# Editing a minibinder against MJ1514

The target is the putative gamma-glutamylcyclotransferase MJ1514 from Methanocaldococcus jannaschii.

Target sequence: MEYVFVYGSLRKGFWNHEPYLKNSKFIGKGKTKEKYAMYVNIIPYVVENEKISHIVGEVYEVDEKTLKRIDCLEGHPDYYRRKKVSIILDSGKEIEAWLYFYPESCGILVESGDYKDYRG

Starting binder sequence: SKKRKEKAKKIVNKIKKKLEKIKKKPDYGTMEQVYKIFHHHFPSEEGLKVLKEIAEYIDEKDIDSAIERLESFDAEKHLKRYLDQ

The two are predicted to dock like this:
């Protein structure tokens, strides 16, 4: 079992949540402990080397099969590459989870780090 | 160059195949893969504009127009310059 931090289409209420995560255990809402940058062109891109905001998202506990399916969706490792990062849950608890990073900024900066704030 | 033209053509064909898959059976995962592949290879201002147009056609369920827009796009001109690795 692995922890995955999701910040885009896999979040509850977004179009890929049900197909990928409906059977996975929701751990909690939270933000990344470290600052990164979220850019959006249709979908979000989190860039590791720019320190703009704590990224807002959700942590799920996933099995190996589900992690492989999410890797395929994200095009890992060719397009997005996942790295373990610290997440501060809304409860205050700190947990390590996989976050899918993109190497280049593209699109409109979402300064809040929350994909829900994107105006397309 | 001949290498850029061939690479751009391969990428366009890969995206076209995914669009044809969406036409037969709509699938949000495949739609997102189209966006990711296109964005990765064509991140220029014109490429991003074209991707938004393609996404709008997909949202309208007009996949034929999405394919036509992809085919009219000058992919070779806007192909990202890759670092040799």
């Amino acid at each position: 079992m692995e922890y995955v931090f999701v910040y885009g289409s896999l979040r509850k209420g977004f179009w890929n949540h049900e197909p990928y995560l409906k059977n996975s255990k929701f751990i909690g809402k939270g933000k990344t402990k470290e600052k990164y940058a979220m850019y959006v062109n249709i979908i979000p891109y989190v860039v590791e080397n720019e320190k703009i905001s704590h990224i807002v998202g959700e942590v799920y506990e996933v099995d190996e099969k589900t992690l492989k399916r999410i890797d395929c969706l994200e095009g890992h490792p060719d397009y997005y590459r996942r790295k373990k990062v610290s997440i501060i849950l809304d409860s205050g608890k700190e947990i390590e989870a996989w976050l899918y990073f993109y190497p280049e900024s593209c699109g409109i900066l979402v300064e809040s780090g929350d994909y829900k704030d994107y105006r397309g | 160059s001949k290498k850029r033209k061939e690479k751009a053509k391969k990428i366009v064909n890969k995206i076209k195949k995914k669009l044809e898959k969406i036409k037969k059976k709509p699938d949000y995962g495949t739609m997102e893969q189209v966006y990711k592949i296109f964005h990765h290879h064509f991140p220029s201002e014109e490429g991003l504009k074209v991707l938004k147009e393609i996404a709008e056609y997909i949202d309208e369920k007009d996949i034929d127009s999405a394919i036509e827009r992809l085919e009219s796009f000058d992919a070779e001109k806007h192909l990202k310059r890759y670092l040799d690795q």

All structures and binding outcomes here are predicted, not measured.

## E32W+I37W+K80R

For E32W+I37W+K80R, the predicted binding verdict is unfavorable against the starting design, which remains the incumbent. Binder Glu32, on helix 2, originally hydrogen-bonds to target Ser9, Trp15 and Asn16, while binder Ile37 rests against target Tyr79 and loop residue Lys80 pairs with target Glu104. Tryptophan probably cannot replace the glutamate as a hydrogen-bond acceptor, but the variant has no reliable placement to confirm this.

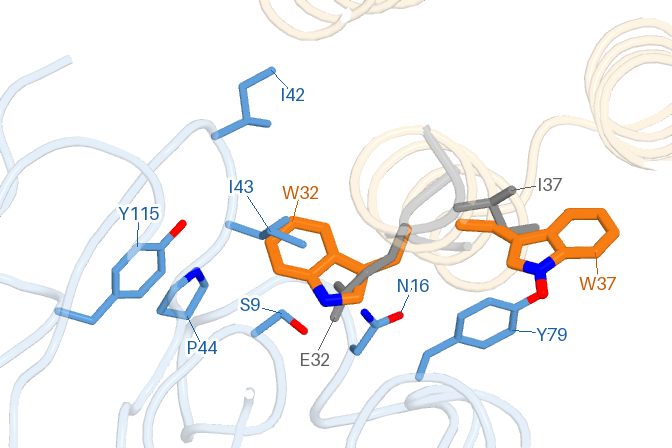
E32W and I37W, with old side chains gray, new ones orange, and target residues including Ser9, Asn16 and Tyr79 blue. Here and below, any dashes link polar atoms that lie close in one sampled model; only those that persist from model to model count as bonds in the text.

## I37D+L48F+K52M

The prediction flags I37D+L48F+K52M as a probable affinity loss, so the incumbent stays. Binder Leu48 and Lys52, on helix 3, only graze the target beforehand. Aspartate puts a charge where binder Ile37 meets target Tyr79, which may be costly, although the new contacts are uncertain.

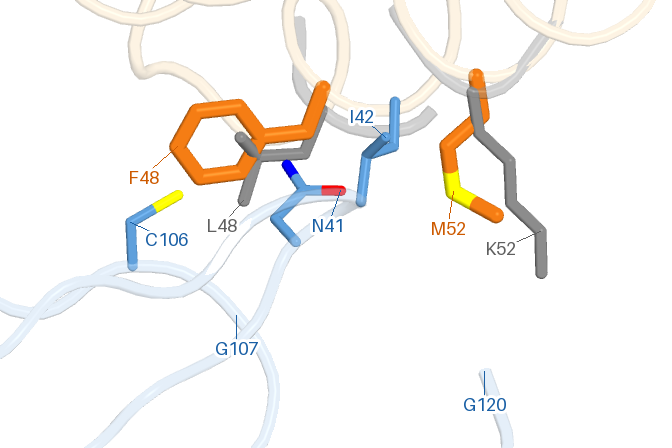
L48F and K52M near target Asn41, Ile42 and Cys106.

## K14W+Q33Y+K36V

K14W+Q33Y+K36V seems to diminish predicted affinity and is dropped. In the incumbent, Lys14 on helix 1 hydrogen-bonds to target Tyr79. On helix 2, Gln33 bonds to the backbone of target Cys72, and Lys36 forms a salt bridge with target Glu74. Replacing these polar partners together may be too much, but the variant cannot be placed with confidence.

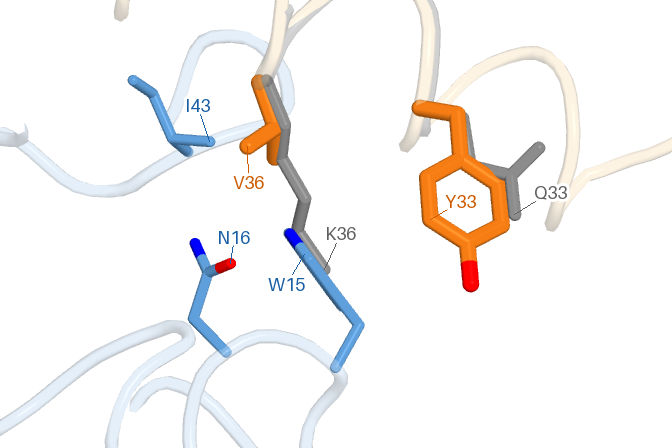
K36V and Q33Y near target Trp15, Asn16 and Ile43, with the old binder laid onto the new pose.

## F38H+H39L+K61G

Carrying F38H+H39L+K61G, the binder forms a predicted interaction that roughly matches the incumbent's and does not displace it. On helix 2, His39 lies against target Tyr45, Tyr102 and Cys106, whereas Leu39 meets target Asn41 and Ile43, perhaps an even trade. Binder positions 38 and 61 make no lasting contact before or after.

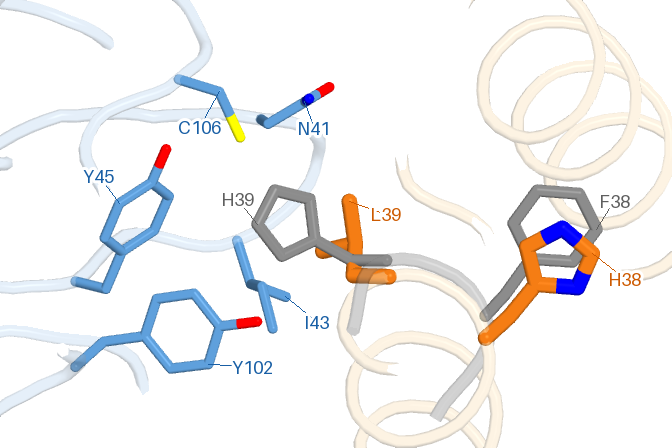
H39L and F38H near target Asn41, Ile43, Tyr45 and Tyr102.

## G29A+H39M+K52E

Built from the incumbent, the G29A+H39M+K52E variant is predicted to be neither stronger nor weaker, and is set aside. The binder's flexible Met39 keeps the histidine's partners and adds target Asn41, while its Ala29 reaches target Tyr20. Losses may offset this: binder Glu32 leaves target Leu73, and binder Gln33 gives up its hydrogen bond.

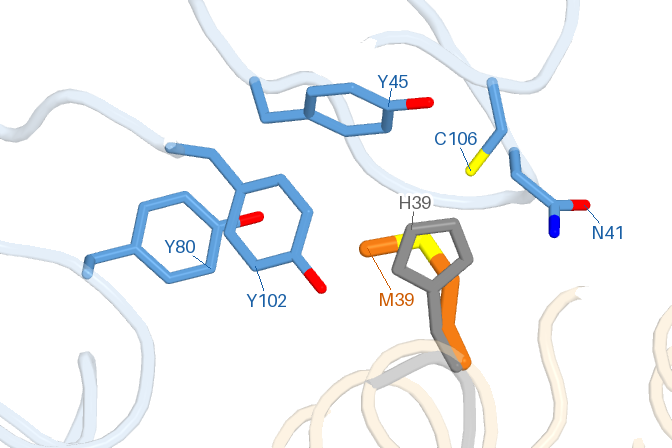
H39M among target Asn41, Tyr45, Tyr102 and Cys106.

## G29D+H39F+H40I

Looking at G29D+H39F+H40I, the computed verdict is unfavorable. In the incumbent, His40 leans on target Tyr79 and hydrogen-bonds to target Tyr102, a bond isoleucine's side chain cannot make. Binder Asp29 also adds bulk and charge where glycine skims target Asn16, Tyr20 and Leu73. Without a trustworthy pose, none of the three edits can be singled out.

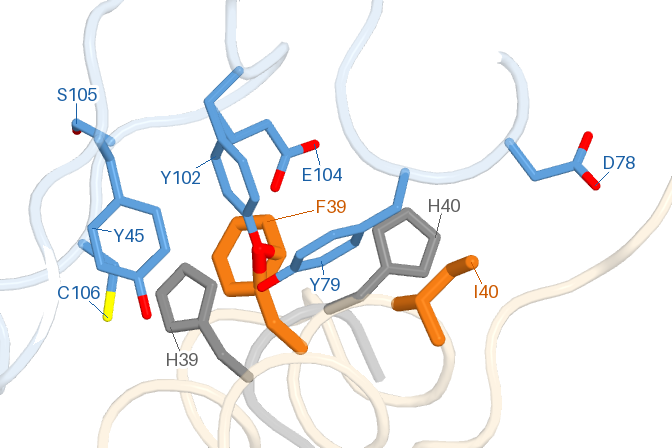
H39F and H40I near target Tyr45, Tyr79 and Tyr102.

## P43N

P43N is flagged as making little difference to predicted affinity, and the incumbent stays. Binder Pro43, in the loop after helix 2, has no stable target contact, and asparagine only brushes target Glu104. Binder His39 meanwhile loses its packing against target Tyr102, with no evident net cost.

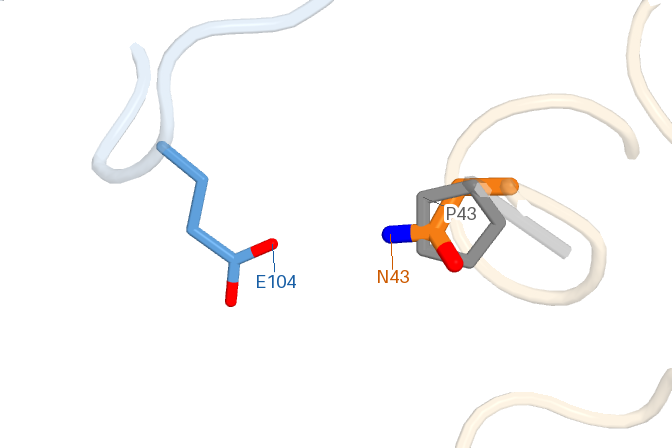
P43N beside target Glu104.

## Y28L

Y28L appears to lower predicted affinity and is rejected. Binder Tyr28, on helix 2, sits against target Trp15, and this lone edit ties the loss to that position. Leucine is hydrophobic too, so the likely missing feature is tyrosine's broad ring or longer reach, though the variant's own contacts are unresolved.

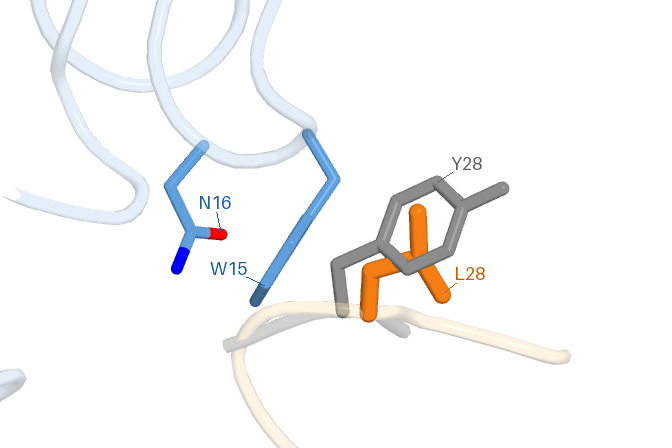
Y28L beside target Trp15 and Asn16.

## G29D+T30I+H40V

With G29D+T30I+H40V, the binder's modelled interaction is weaker than the incumbent's, and its position is uncertain. Binder Thr30 has no regular partner to lose. This variant again combines Asp29 with removal of the histidine that contacts target Tyr79 and Tyr102, so both changes are suspects, but their effects cannot be separated.

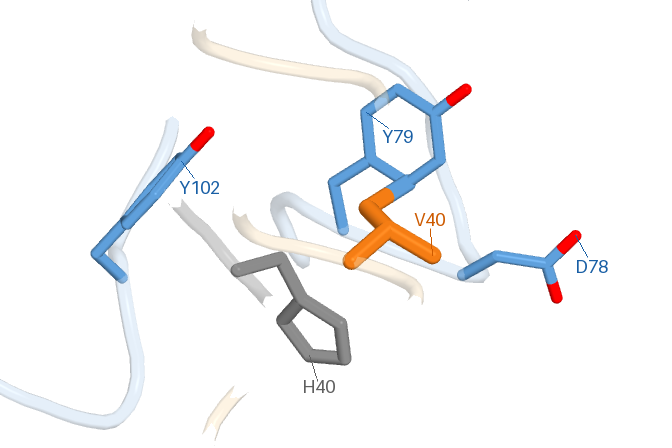
H40V near target Asp78, Tyr79 and Tyr102.

## Y28I+Y35S+I37Y

The Y28I+Y35S+I37Y variant, made from the incumbent, is predicted to be the weaker binder. It removes two rings from helix 2: Tyr28, against target Trp15, and Tyr35, against target Ile42 and Ile43. Small, polar serine should cover those isoleucines poorly, and Y28L suggests that losing the first ring could suffice. No dependable pose shows what binder Tyr37 does.

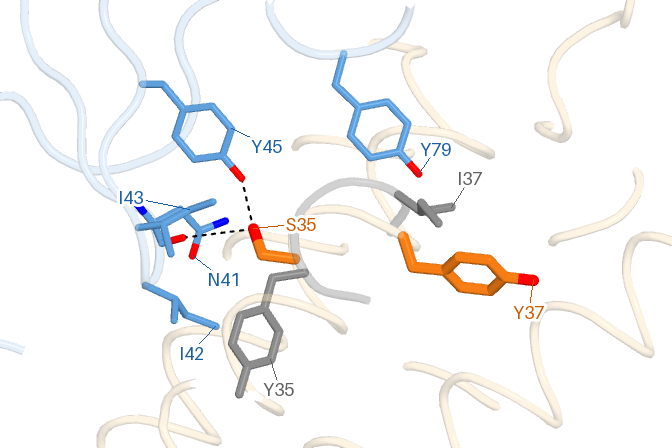
Y35S and I37Y near target Ile42, Ile43 and Tyr79.

## E32D+Y35F+H40V

On E32D+Y35F+H40V, the predicted verdict is unfavorable, leaving the starting design in place. Aspartate keeps the charge of binder Glu32 but is one carbon shorter, so it may fall short of target Ser9, Trp15 and Asn16. Binder Phe35 retains a ring, while Val40 again removes the histidine. The modelled complex is too uncertain to apportion blame.

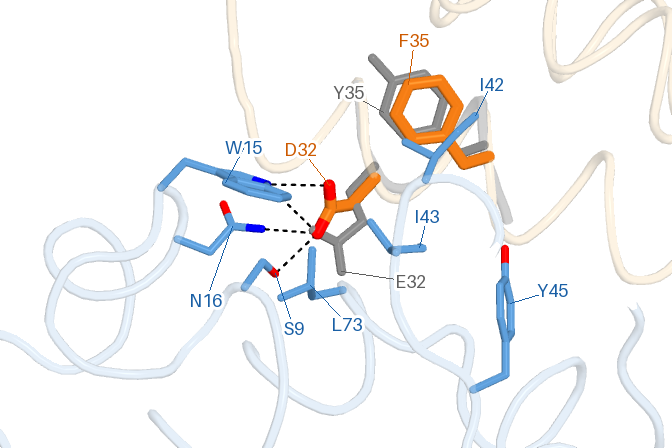
E32D and Y35F near target Ser9, Trp15, Asn16 and Ile42.

## P43N+K61G+Y82R

P43N+K61G+Y82R is flagged as a predicted affinity gain and becomes the incumbent. None of these binder loop positions has a persistent contact beforehand. Now Asn43 hydrogen-bonds to target Glu104 and touches target Cys106, while binder Arg82 forms a salt bridge with the same glutamate. Binder Gly61 stays uninvolved.

A hydrogen-bond donor and a positive charge both suit a carboxylate. Since P43N alone is neutral, the gain plausibly comes from Arg82 or from the combination.

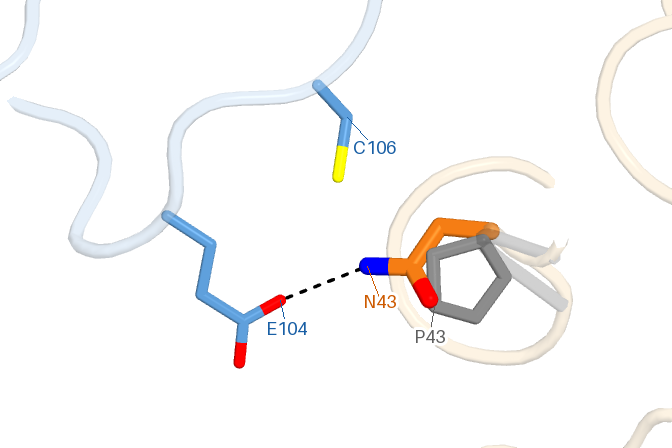
P43N beside target Glu104 and Cys106.

## N43Y

N43Y seems to leave predicted affinity intact, and the incumbent keeps Asn43. Binder Tyr43 still meets target Cys106 but loses the hydrogen bond to target Glu104, suggesting that this bond is dispensable. Elsewhere, binder His39 gains packing with target Asn41 as binder Tyr35 loses target Ile43.

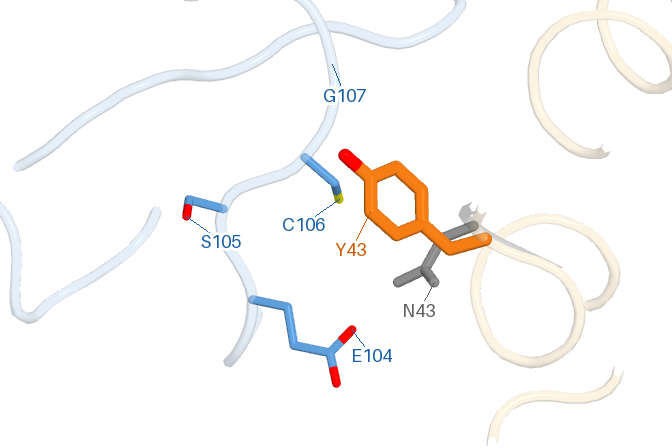
N43Y near target Glu104, Ser105, Cys106 and Gly107.

## K36R

Carrying K36R, the binder forms a stronger predicted interaction than the incumbent, and the edit is kept. Arginine preserves the lysine's salt bridge to target Glu74 and its packing against target Ile43 and Tyr80. It trades a hydrogen bond to the backbone of target Leu73 for one to target Tyr80.

Binder His39 and His41 also gain packing against target Asn41 and Tyr79, respectively. Arginine's broader charged group may help seat helix 2 in this design.

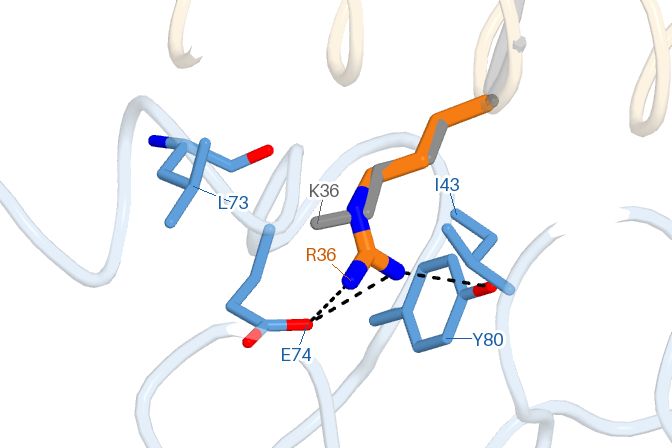
K36R among target Ile43, Leu73, Glu74 and Tyr80.

## H39Y+L51S+H78Y

Built from the incumbent, the H39Y+L51S+H78Y variant is predicted to be by far the stronger binder and takes its place. Like the histidine, binder Tyr39 lies against target Asn41, Tyr45 and Cys106. It gives up target Tyr102 and a hydrogen bond to Asn41, but packs against target Glu104 and hydrogen-bonds to the backbone at Glu104 and Cys106.

Binder Ser51 loses most of the leucine's contact with target Ile42, which binder Lys52 now meets, and binder Tyr78 has no steady partner. Binder Arg36 gains a bond to target Tyr102, and binder Lys80 a salt bridge to target Glu104. The hydroxyl-tipped ring at position 39 is the likeliest contributor, though no variant isolates it.

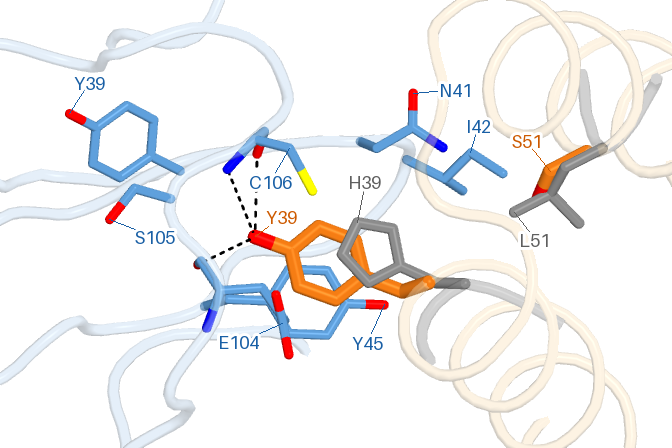
H39Y and L51S near target Asn41, Ile42, Tyr45, Glu104 and Cys106.

## R36V+K80N+R82N

For R36V+K80N+R82N, the predicted binding verdict is neutral, so the incumbent stays. The salt bridges from these positions to target Glu74 and Glu104 disappear. Instead, binder Val36 nestles against target Tyr79 and Tyr80, binder Asn82 hydrogen-bonds to target Glu104, and binder Asn80 disengages. The valine's packing and regained hydrogen bonds from binder Gly29 and Gln33 may compensate, suggesting that these charges are replaceable here.

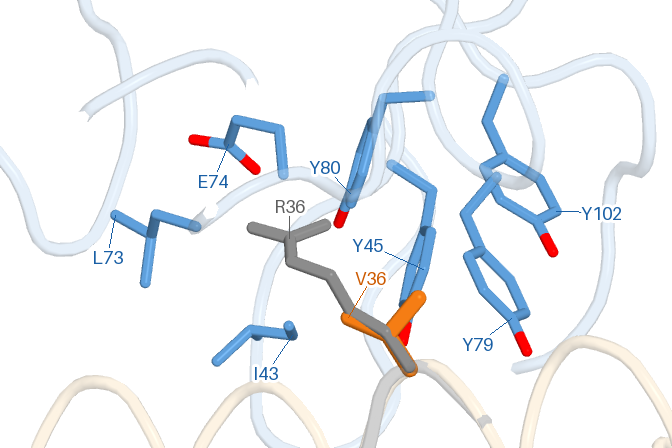
R36V near target Glu74, Tyr79 and Tyr80.

## L48Q+K52H+K80R

The prediction flags L48Q+K52H+K80R as a large affinity loss, and it is discarded. Binder Leu48 lies against target Asn41 and Cys106, whereas polar Gln48 keeps only Cys106. Binder His52 retains target Ile42 and adds a bond to Asn41, and binder Arg80 preserves the salt bridge to target Glu104.

Elsewhere, binder Tyr39 loses its packing and Arg82 its salt bridge with that glutamate. Similar losses are tolerated in the previous variant, so the contacts do not fully explain a drop this large.

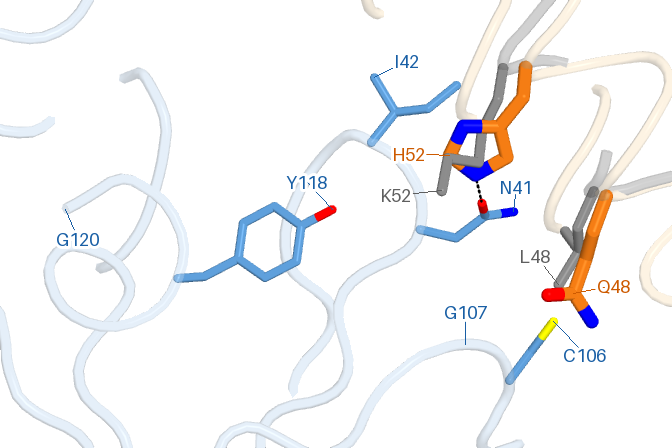
L48Q and K52H near target Asn41, Ile42 and Cys106.

## What the target wants from a binder

The best design carries K36R+H39Y+P43N+L51S+K61G+H78Y+Y82R. It is predicted to bind far better than the starting design, with moderate confidence in the modelled interface.

Final sequence: SKKRKEKAKKIVNKIKKKLEKIKKKPDYGTMEQVYRIFYHHFNSEEGLKVSKEIAEYIDEGDIDSAIERLESFDAEKYLKRRLDQ

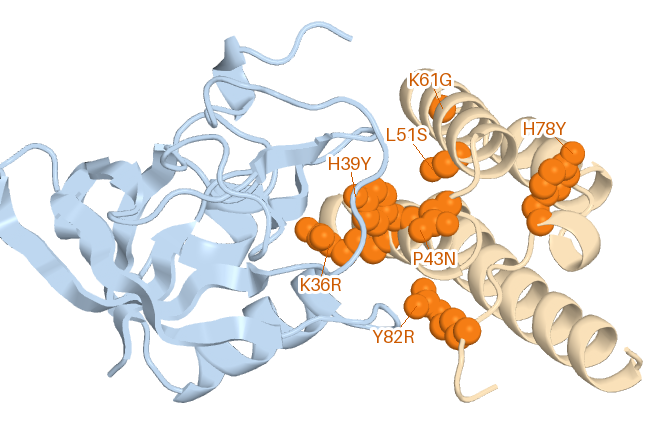
The final complex, with the target pale blue, the binder pale orange, and side chains that differ from the start as orange spheres.

The predictions favor an interface carried by binder helix 2. They point to an aromatic ring at position 28 against target Trp15, glutamate at 32 for target Ser9, Trp15 and Asn16, and probably a ring at 35 over target Ile42. At binder position 36, arginine outperforms lysine beside target Glu74, although valine is tolerated in one combination. Tyrosine at 39, reaching the target backbone at Glu104 and Cys106, accompanies the largest gain.

Around that helix, the predictions favor hydrogen-bond donors or positive side chains at binder loop positions 43, 80 and 82, facing target Glu104, and retaining leucine at 48. The clearest edit to avoid is Y28L. Replacing binder Glu32, Ile37, His40 or Leu48, or putting aspartate at 29, also looks risky, though that evidence comes only from combined edits.